A protein surface rich in charged side chains is hard to grip, because those groups are already well served by water, and a binder must replace the interactions it displaces. The site considered here, on the sulfurtransferase-like selenium metabolism protein YedF from Actinomycetota, poses this problem. It spans a helix and nearby loops, where glutamates and aspartates mix with a few basic and nonpolar residues.

The target sequence is: MGKVVFICTDKIGQGDEELGRKLIGSFLYSLARTEPKPEAVLFMNAGVRLACEGSPALDDLRLLAEDGVAIKSCGTCLDYHALKDKLAIGEVGNMNDTAATFMAASDVVTIA

The starting binder is a nanobody: QLQLVESGGGLVQPGGSLRLSCEASGFTSILRRVYWYRQAPGKQRELVAFIRSGGGAGYADSVKGRFTISRDNAKNTVYLQMNSLRPEDTAIYYCVTLRYERRTLEPYWGKGTPVTVSS

Folding the sequences together gives this model.
Amino acid sequence: MGKVVFICTDKIGQGDEELGRKLIGSFLYSLARTEPKPEAVLFMNAGVRLACEGSPALDDLRLLAEDGVAIKSCGTCLDYHALKDKLAIGEVGNMNDTAATFMAASDVVTIA
Amino acid sequence: QLQLVESGGGLVQPGGSLRLSCEASGFTSILRRVYWYRQAPGKQRELVAFIRSGGGAGYADSVKGRFTISRDNAKNTVYLQMNSLRPEDTAIYYCVTLRYERRTLEPYWGKGTPVTVSS
């Protein structure tokens, strides 16, 4: 299995929130348009918001999915944030499959 | 409305070459990942090659070194150059792309182009 990108935030890093939102948007924009591609992008915690209605990242996530990148969001996290019915792209993931994916991946690139 | 049209198939002798084309119509943007599959009579459909929007490509072991997938984004067209053809390459060849429809990722299949490799 190739690389997996694990995103558990909608704002990169501690610090300025506006900059953090710009940075995660810029990362996804670039990821959608460069090679190589990861096998999957996995969202947890606040990161699940990026795959939901109203997210500025939806177009770039659609491009990734159309290039064969799996997009999955943590079901527990969607429930906690009351976003289960707002998921706009990808599938709801479960922790058993996510753990198996992490252990099968050649590398996990974590954005926190 | 969204259609993939394969062309370039035909009858060819062993050792010959063919170039298949997969032309997209009705799409508002360039194709992203495109696959070539083939299905021989009485057999299951098998992956032959794929190409991503940025040109990264992969091949089935049975065709590595003989087939080359490429793309022309200005024409929204993907090609499969098939060299050193063998009777085992006889099949209907299909191109396939993925498109996000509403909330689901849907495959779009072409109708196929037949390739026959025979003396």
């Amino acid at each position: 299995m190739g690389k997996v990108v694990f995103i558990c935030t909608d704002k990169i890093g501690q610090g300025d929130e506006e900059l953090g939102r710009k940075l995660i948007g810029s990362f996804l924009y670039s990821l959608a348009r460069t090679e190589p591609k990861p096998e999957a992008v996995l969202f947890m915690n606040a990161g699940v918001r990026l795959a939901c209605e109203g997210s500025p990242a939806l177009d770039d996530l659609r491009l990734l999915a159309e290039d064969g990148v799996a997009i999955k969001s943590c079901g527990t996290c969607l429930d906690y944030h009351a976003l289960k019915d707002k998921l706009a792209i990808g599938e709801v993931g479960n922790m058993n499959d996510t753990a198996a994916t992490f252990m099968a991946a050649s590398d996990v690139v974590t954005i926190a | 409305q969204l259609q993939l049209v394969e062309s370039g198939g035909g009858l060819v002798q062993p050792g010959g070459s063919l170039r298949l084309s997969c032309e997209a119509s009705g799409f508002t943007s360039i194709l992203r990942r495109v696959y070539w599959y083939r299905q021989a009579p009485g057999k299951q459909r098998e992956l032959v090659a794929f190409i991503r929007s940025g040109g990264g490509a992969g091949y089935a072991d049975s065709v590595k070194g003989r087939f080359t997938i490429s793309r022309d984004n200005a024409k929204n067209t993907v090609y499969l150059q098939m060299n050193s053809l063998r009777p085992e390459d006889t099949a209907i060849y299909y191109c396939v792309t993925l498109r996000y429809e509403r909330r689901t990722l849907e495959p779009y299949w072409g109708k196929g182009t037949p390739v026959t490799v025979s003396s």

All structures and outcomes here are computed, so each verdict reflects a predicted interface and not a laboratory measurement. Each mutant is built on, and compared with, the best design so far, called the incumbent. Numbering runs sequentially along each chain, without an antibody scheme. Every substitution is in the binder, whose binding loops are CDR1, CDR2 and CDR3.

What happens when R52K in CDR2 is paired with L98I in CDR3?

Result: The mutant ranks lower than the starting design. Binder R52 forms a salt bridge with target E35 and lies against target K37, whereas lysine only grazes the surface. I98 gains packing on target E66, and binder R103 gains a salt bridge with target E53. Losing arginine's broad guanidinium group may outweigh these gains, though the substitutions are not separated.

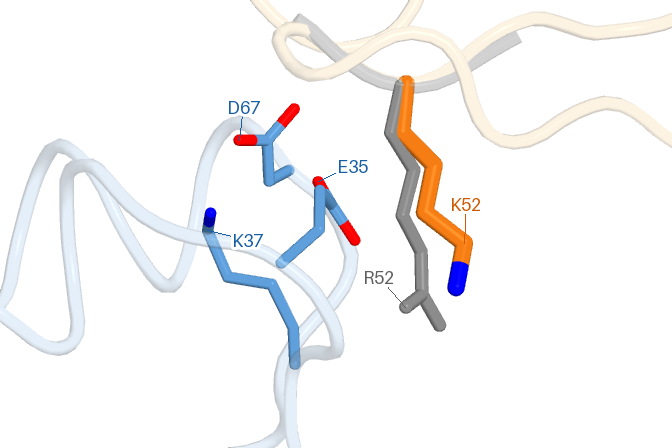
R52K is shown near target E35, K37 and D67, with the old side chain gray, the new one orange and target residues blue. Throughout, dashed lines are the polar contacts of just the one model drawn; the description keeps to bonds found in a majority of the models.

How does Y100R, which puts a positive charge in place of a CDR3 ring, fare on this acidic site?

Result: Predicted binding is far weaker. Binder Y100 rests against target R62, A65, E66 and I89, and hydrogen-bonds to target E66 and the backbone of G90. With arginine, the nanobody cannot be placed reliably, suggesting that charge is no replacement for the ring's fit.

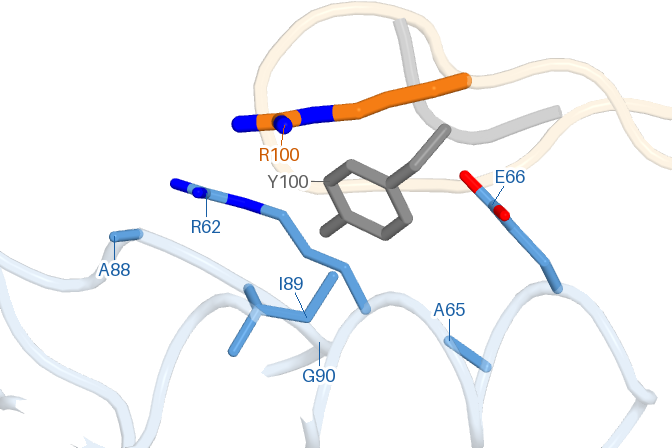
Y100R is shown with target R62, A65, E66, I89 and G90.

What does L98Q, a polar substitution in CDR3, do on its own?

Result: It comes out ahead in the prediction and becomes the incumbent. Glutamine, like leucine, only brushes target A65 and E66, while binder R103 gains a salt bridge with target E53. That bridge also appears in the lower-ranked R52K and L98I mutant, so the contacts do not fully explain the gain.

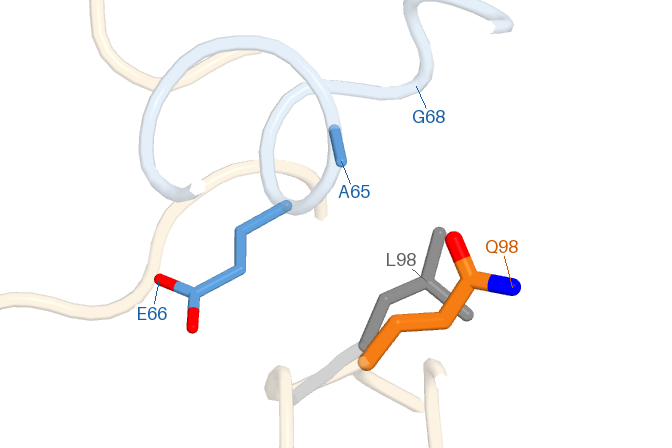
L98Q is shown beside target A65, E66 and G68.

With Q98 in place, what follows from R52K together with E106I in CDR3?

Result: The pair underperforms in silico. Binder R52 packs against target K37 in the incumbent, and lysine reduces this to a glancing touch. Position 106 has no stable contact either way. Both mutants carrying R52K fall behind, which hints that arginine's shape matters beyond its charge.

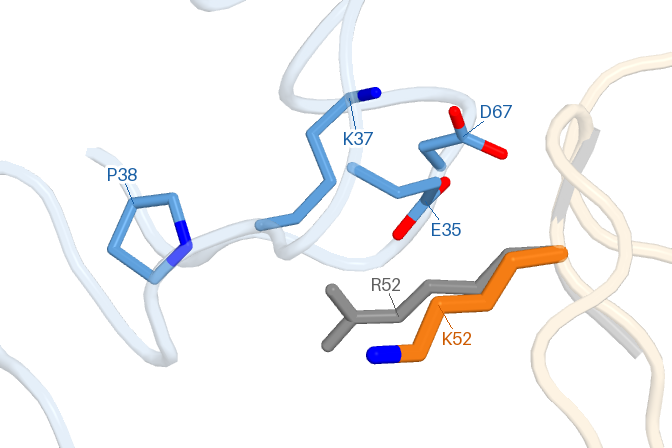
R52K is shown with target E35, K37, P38 and D67.

What if L105D replaces a CDR3 leucine with aspartate?

Result: This is expected to hurt badly. Binder L105 lies against target A65 and E66, and the mutant has no dependable binding pose. Aspartate plausibly removes nonpolar packing while bringing a negative charge close to the target's glutamate.

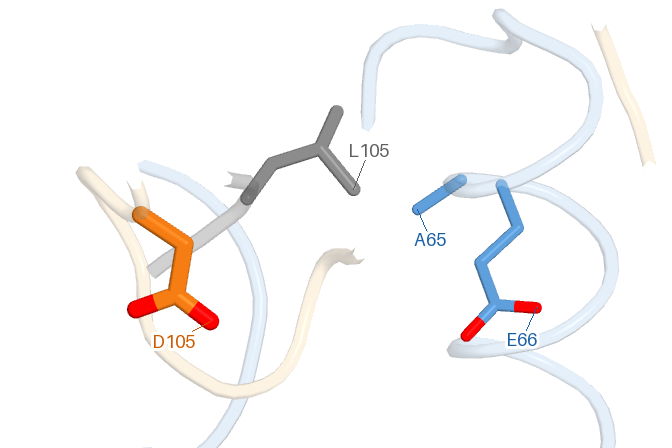
L105D is shown next to target A65 and E66.

How does the design respond to R32G in CDR1 combined with E106V?

Result: It ranks higher, and both substitutions are carried forward. Binder R32 makes a salt bridge with target D67, but also sits near the like charge of target K37. Glycine instead offers a backbone hydrogen bond to target E66. Binder S53 takes over the arginine's packing on target L63 and its hydrogen bond to the backbone of target A32, and binder R52 settles against target D67.

The gain comes despite the loss of binder R103's bridge to target E53 and binder L105's packing on target A65. Relief of crowding and repulsion may explain it, although E106V, which makes no lasting contact, could contribute by removing a negative charge.

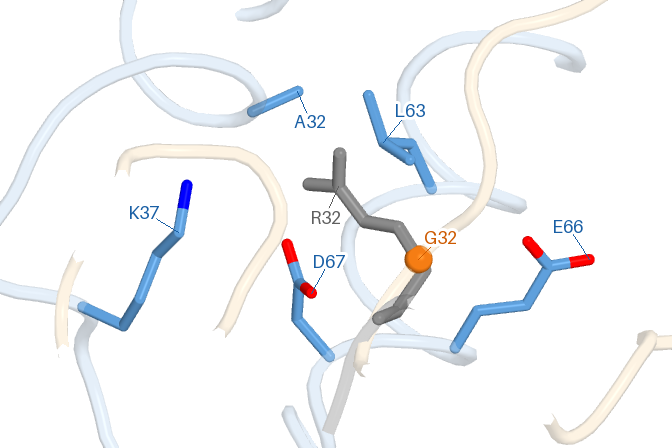
R32G is shown among target A32, K37, L63, E66 and D67.

What comes of S53R in CDR2 alongside L105I?

Result: Predicted binding is weaker. Binder R53 gains salt bridges with target E66 and D67 but gives up serine's bond to target A32. I105 packs on target A65 instead of E66, binder G32 loses its backbone bond, and binder Y100 and R103 lose some packing. New salt bridges can evidently come with costs elsewhere, and either substitution could be responsible.

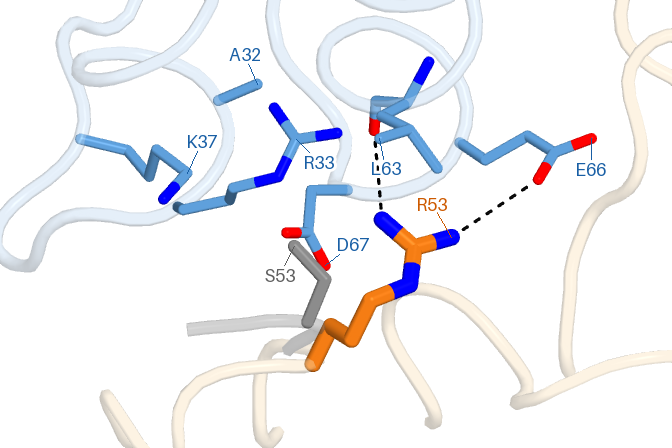
S53R is shown with target A32, L63, E66 and D67.

What happens when CDR1 takes both I30P and G32R?

Result: The mutant comes out behind in the prediction. Proline loses the backbone hydrogen bond from binder I30 to target R62. The restored arginine regains its bridge to target D67, but again approaches target K37 and takes over binder S53's contacts with target A32 and L63. Binder R99 also loses a salt bridge with target E66.

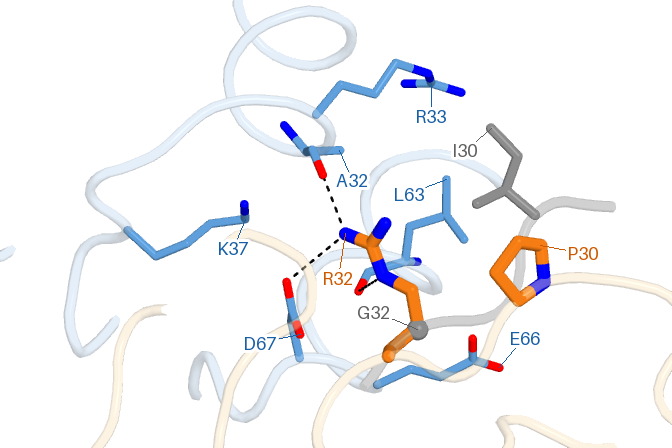
G32R and I30P are shown with target A32, K37, L63, E66 and D67.

How do S29G and G32A, in the same loop, compare with the incumbent?

Result: They rank about level, and the incumbent stays. Binder S29 only skims target R62, so there is little to lose. Alanine trades glycine's backbone bond for packing on target E66 and D67. Binder I30 gains contact with target L63, while binder S53 loses its contacts with target A32 and L63. These exchanges appear to cancel.

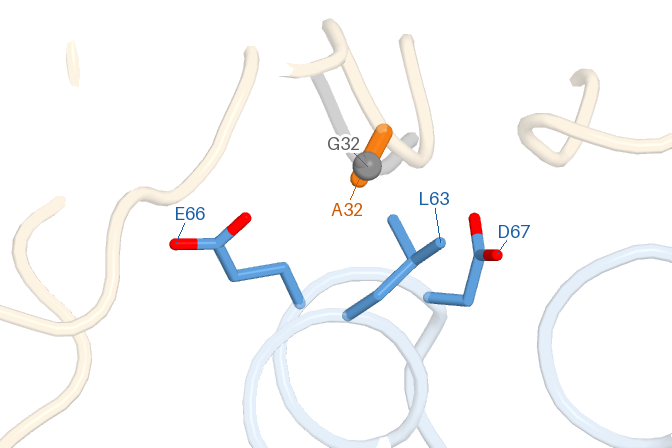
G32A is shown beside target L63, E66 and D67.

And what if S29G is paired with I30P, leaving G32 alone?

Result: Predicted binding is essentially unchanged, and neither substitution is kept. Proline exchanges the backbone bond to target R62 for packing on target L63, and G29 makes no stable contact. Since proline is tolerated here, G32R is the likelier cause of the earlier setback with I30P.

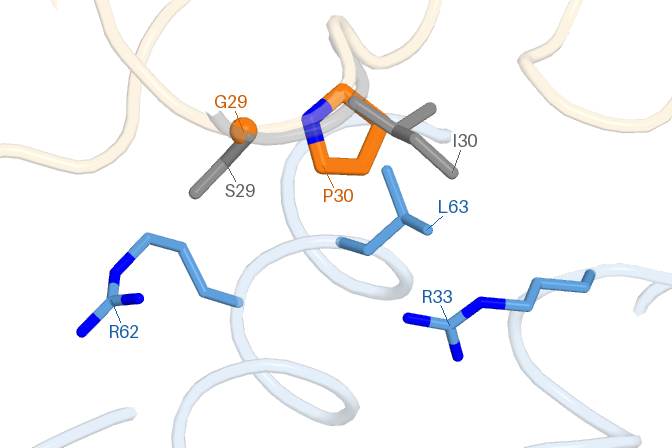
I30P and S29G are shown with target R33, R62 and L63.

What is the effect of combining G32D with Y100N?

Result: The mutant ranks far lower, with no trustworthy pose. Asparagine probably cannot cover the patch of target A65, E66 and I89 that tyrosine occupies, and aspartate would place a negative charge near target E66 and D67. Either change might be enough.

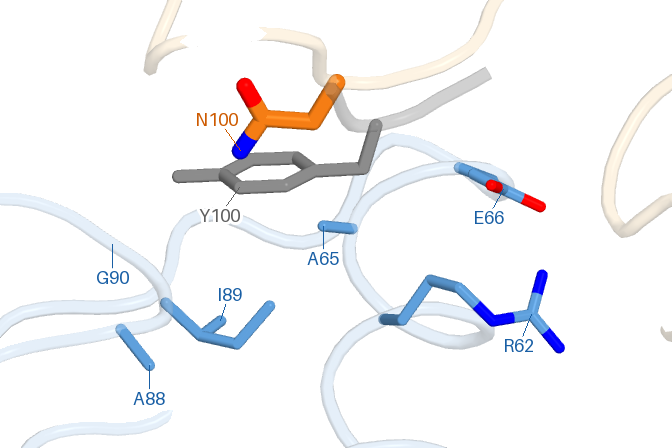
Y100N is shown with the mutant laid onto the earlier design's pose, near target R62, A65, E66, I89 and G90.

Does R103K, an exchange of basic residues in CDR3, make a difference?

Result: The prediction is about the same, so arginine stays. Binder R103 packs on target L87 and hydrogen-bonds to the backbone of target G90, whereas lysine bonds to the backbone of L87. This target loop seems to accept either flexible, positive donor.

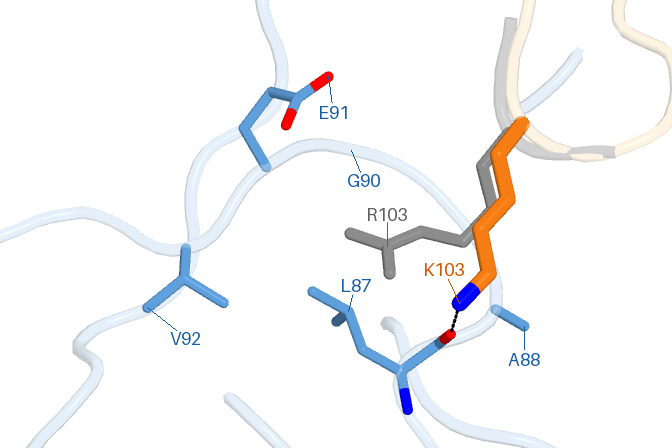
R103K is shown near target L87, A88 and G90.

What does an aromatic ring do in CDR1, through G32F?

Result: It underperforms severely in silico. The incumbent's G32 bonds through its backbone to target E66, but the mutant yields no reliable arrangement. Size alone is an incomplete explanation, since arginine can be accommodated here. A rigid, nonpolar ring may be unable to bend aside or pair with the nearby acids as arginine can.

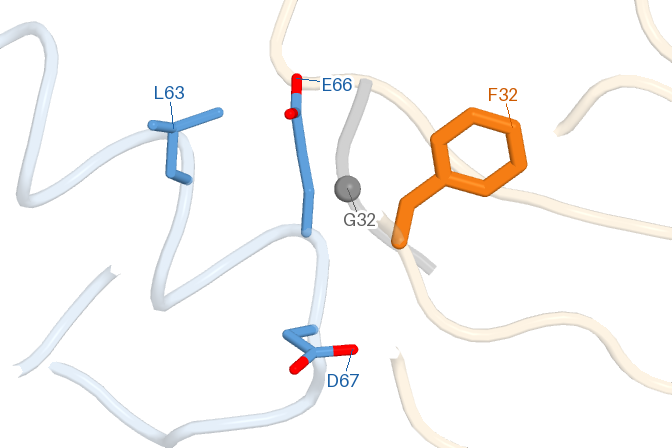
G32F is shown with target L63, E66 and D67.

How does S53R fare when its partner is R33A in CDR1?

Result: The combination is expected to help and becomes the incumbent. Binder A33 keeps the main-chain hydrogen bonds to target E66 and D67 and the packing on D67, losing only arginine's side-chain bond. Binder R53 forms salt bridges with both acids and bonds to the backbone of target L63. Binder R103 shifts from target G90 toward D85, and binder G32 loses its bond to target E66.

R53 makes the same bridges in the lower-ranked mutant with L105I, where binder R33 is still present. Removing that arginine may ease crowding or repulsion around target D67, though keeping L105 may matter too.

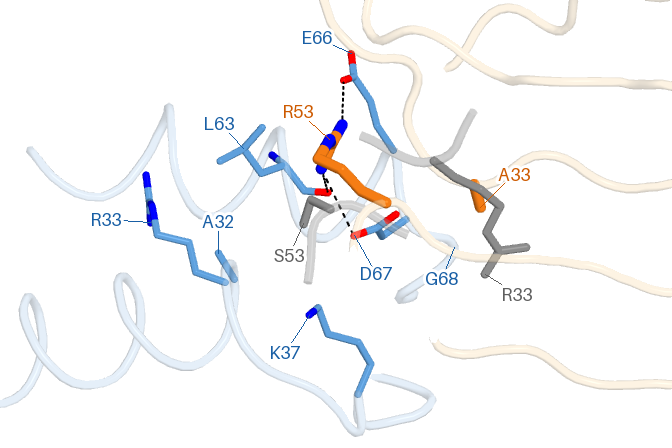
S53R and R33A are shown with target L63, E66, D67 and G68.

What follows from Y35E in CDR1 together with R103Y?

Result: Predicted binding weakens. In this incumbent, binder R103 forms a salt bridge with target E53 and bonds to the backbones of target D85 and L87. Tyrosine hydrogen-bonds to E53 and packs on target E53 and A88, but lacks the charge pairing and backbone bonds. Y35E removes a light touch on target D67 and G68 and adds an acid near an acidic surface, so both may contribute.

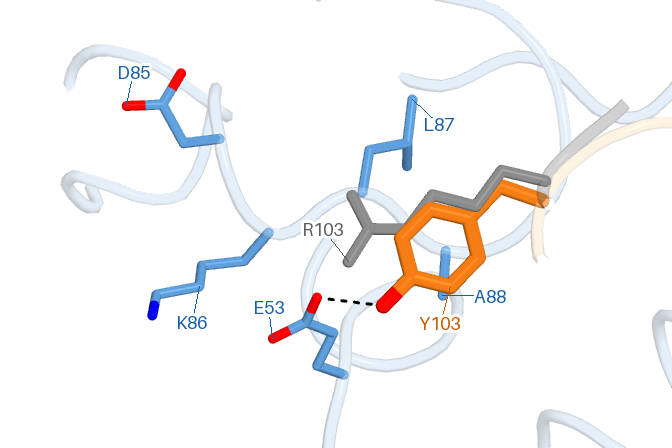
R103Y is shown among target E53, D85, L87 and A88.

Where do R53H and R103A leave the design?

Result: It ranks below the incumbent. Binder H53 packs on target R33 and L63 but loses the bridges to target E66 and D67, while A103 no longer holds the target. New contacts from binder I30 to target L63 and from binder G56 to target E35 apparently do not make up for the lost charge pairs.

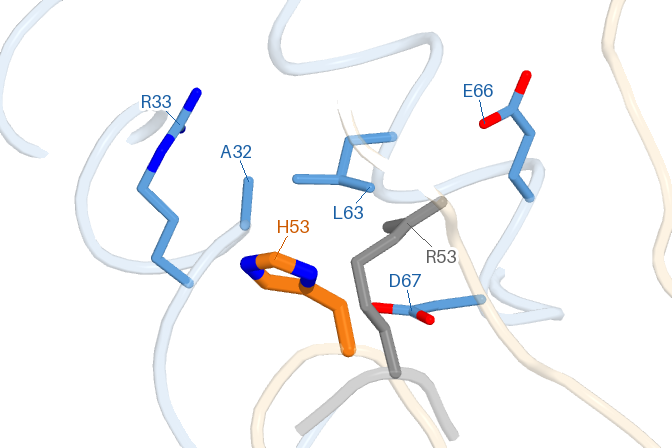
R53H is shown with target R33, L63, E66 and D67.

What happens when I30R and A33R add positive charge to CDR1?

Result: The mutant comes out behind in the prediction. Position 30 has no persistent contact before or after, and binder R33 keeps alanine's contacts while adding a bond to the backbone of target D67. The contacts do not explain the drop. It fits the idea that binder R33 and R53 interfere with each other, although I30R could also be responsible.

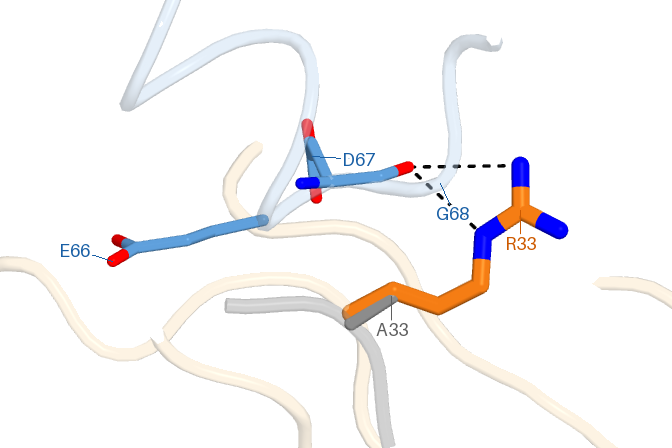
A33R is shown beside target E66, D67 and G68.

The best design overall carries R32G, R33A, S53R, L98Q and E106V. It ranks far above the start, and its interface is predicted with confidence.

Its sequence is: QLQLVESGGGLVQPGGSLRLSCEASGFTSILGAVYWYRQAPGKQRELVAFIRRGGGAGYADSVKGRFTISRDNAKNTVYLQMNSLRPEDTAIYYCVTQRYERRTLVPYWGKGTPVTVSS

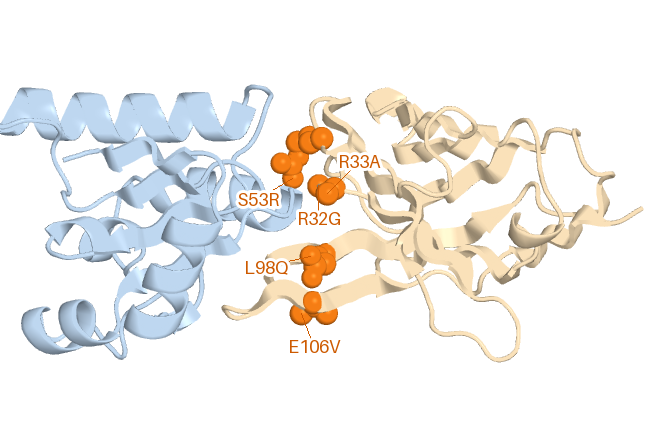
The whole final complex is shown with the target pale blue, the binder pale orange and side chains that differ from the start as orange spheres.

The predictions favor a binder that surrounds target E66 and D67 with backbone hydrogen bonds, packing and well-placed positive charge. In CDR3, they favor tyrosine at 100, lying across the target helix and I89, and leucine at 105 against target A65 and E66. They favor arginine at 53 for target E66 and D67, arginine at 52 for target E35, and a long basic side chain at 103 for target E53 and the backbone around target L87. In CDR1, small residues suit the models: glycine or alanine at 32 and, alongside R53, alanine at 33, where the main chain does the bonding. Glutamine is preferred to leucine at 98 for less clear reasons.

The predictions argue against replacing binder Y100, putting an acid at 105 or a rigid ring at 32, and probably against an acid at 32 or lysine at 52. Nor do they reward positive charge for its own sake. On this acidic site, an arginine is expected to help where it reaches a partner without crowding other positive groups.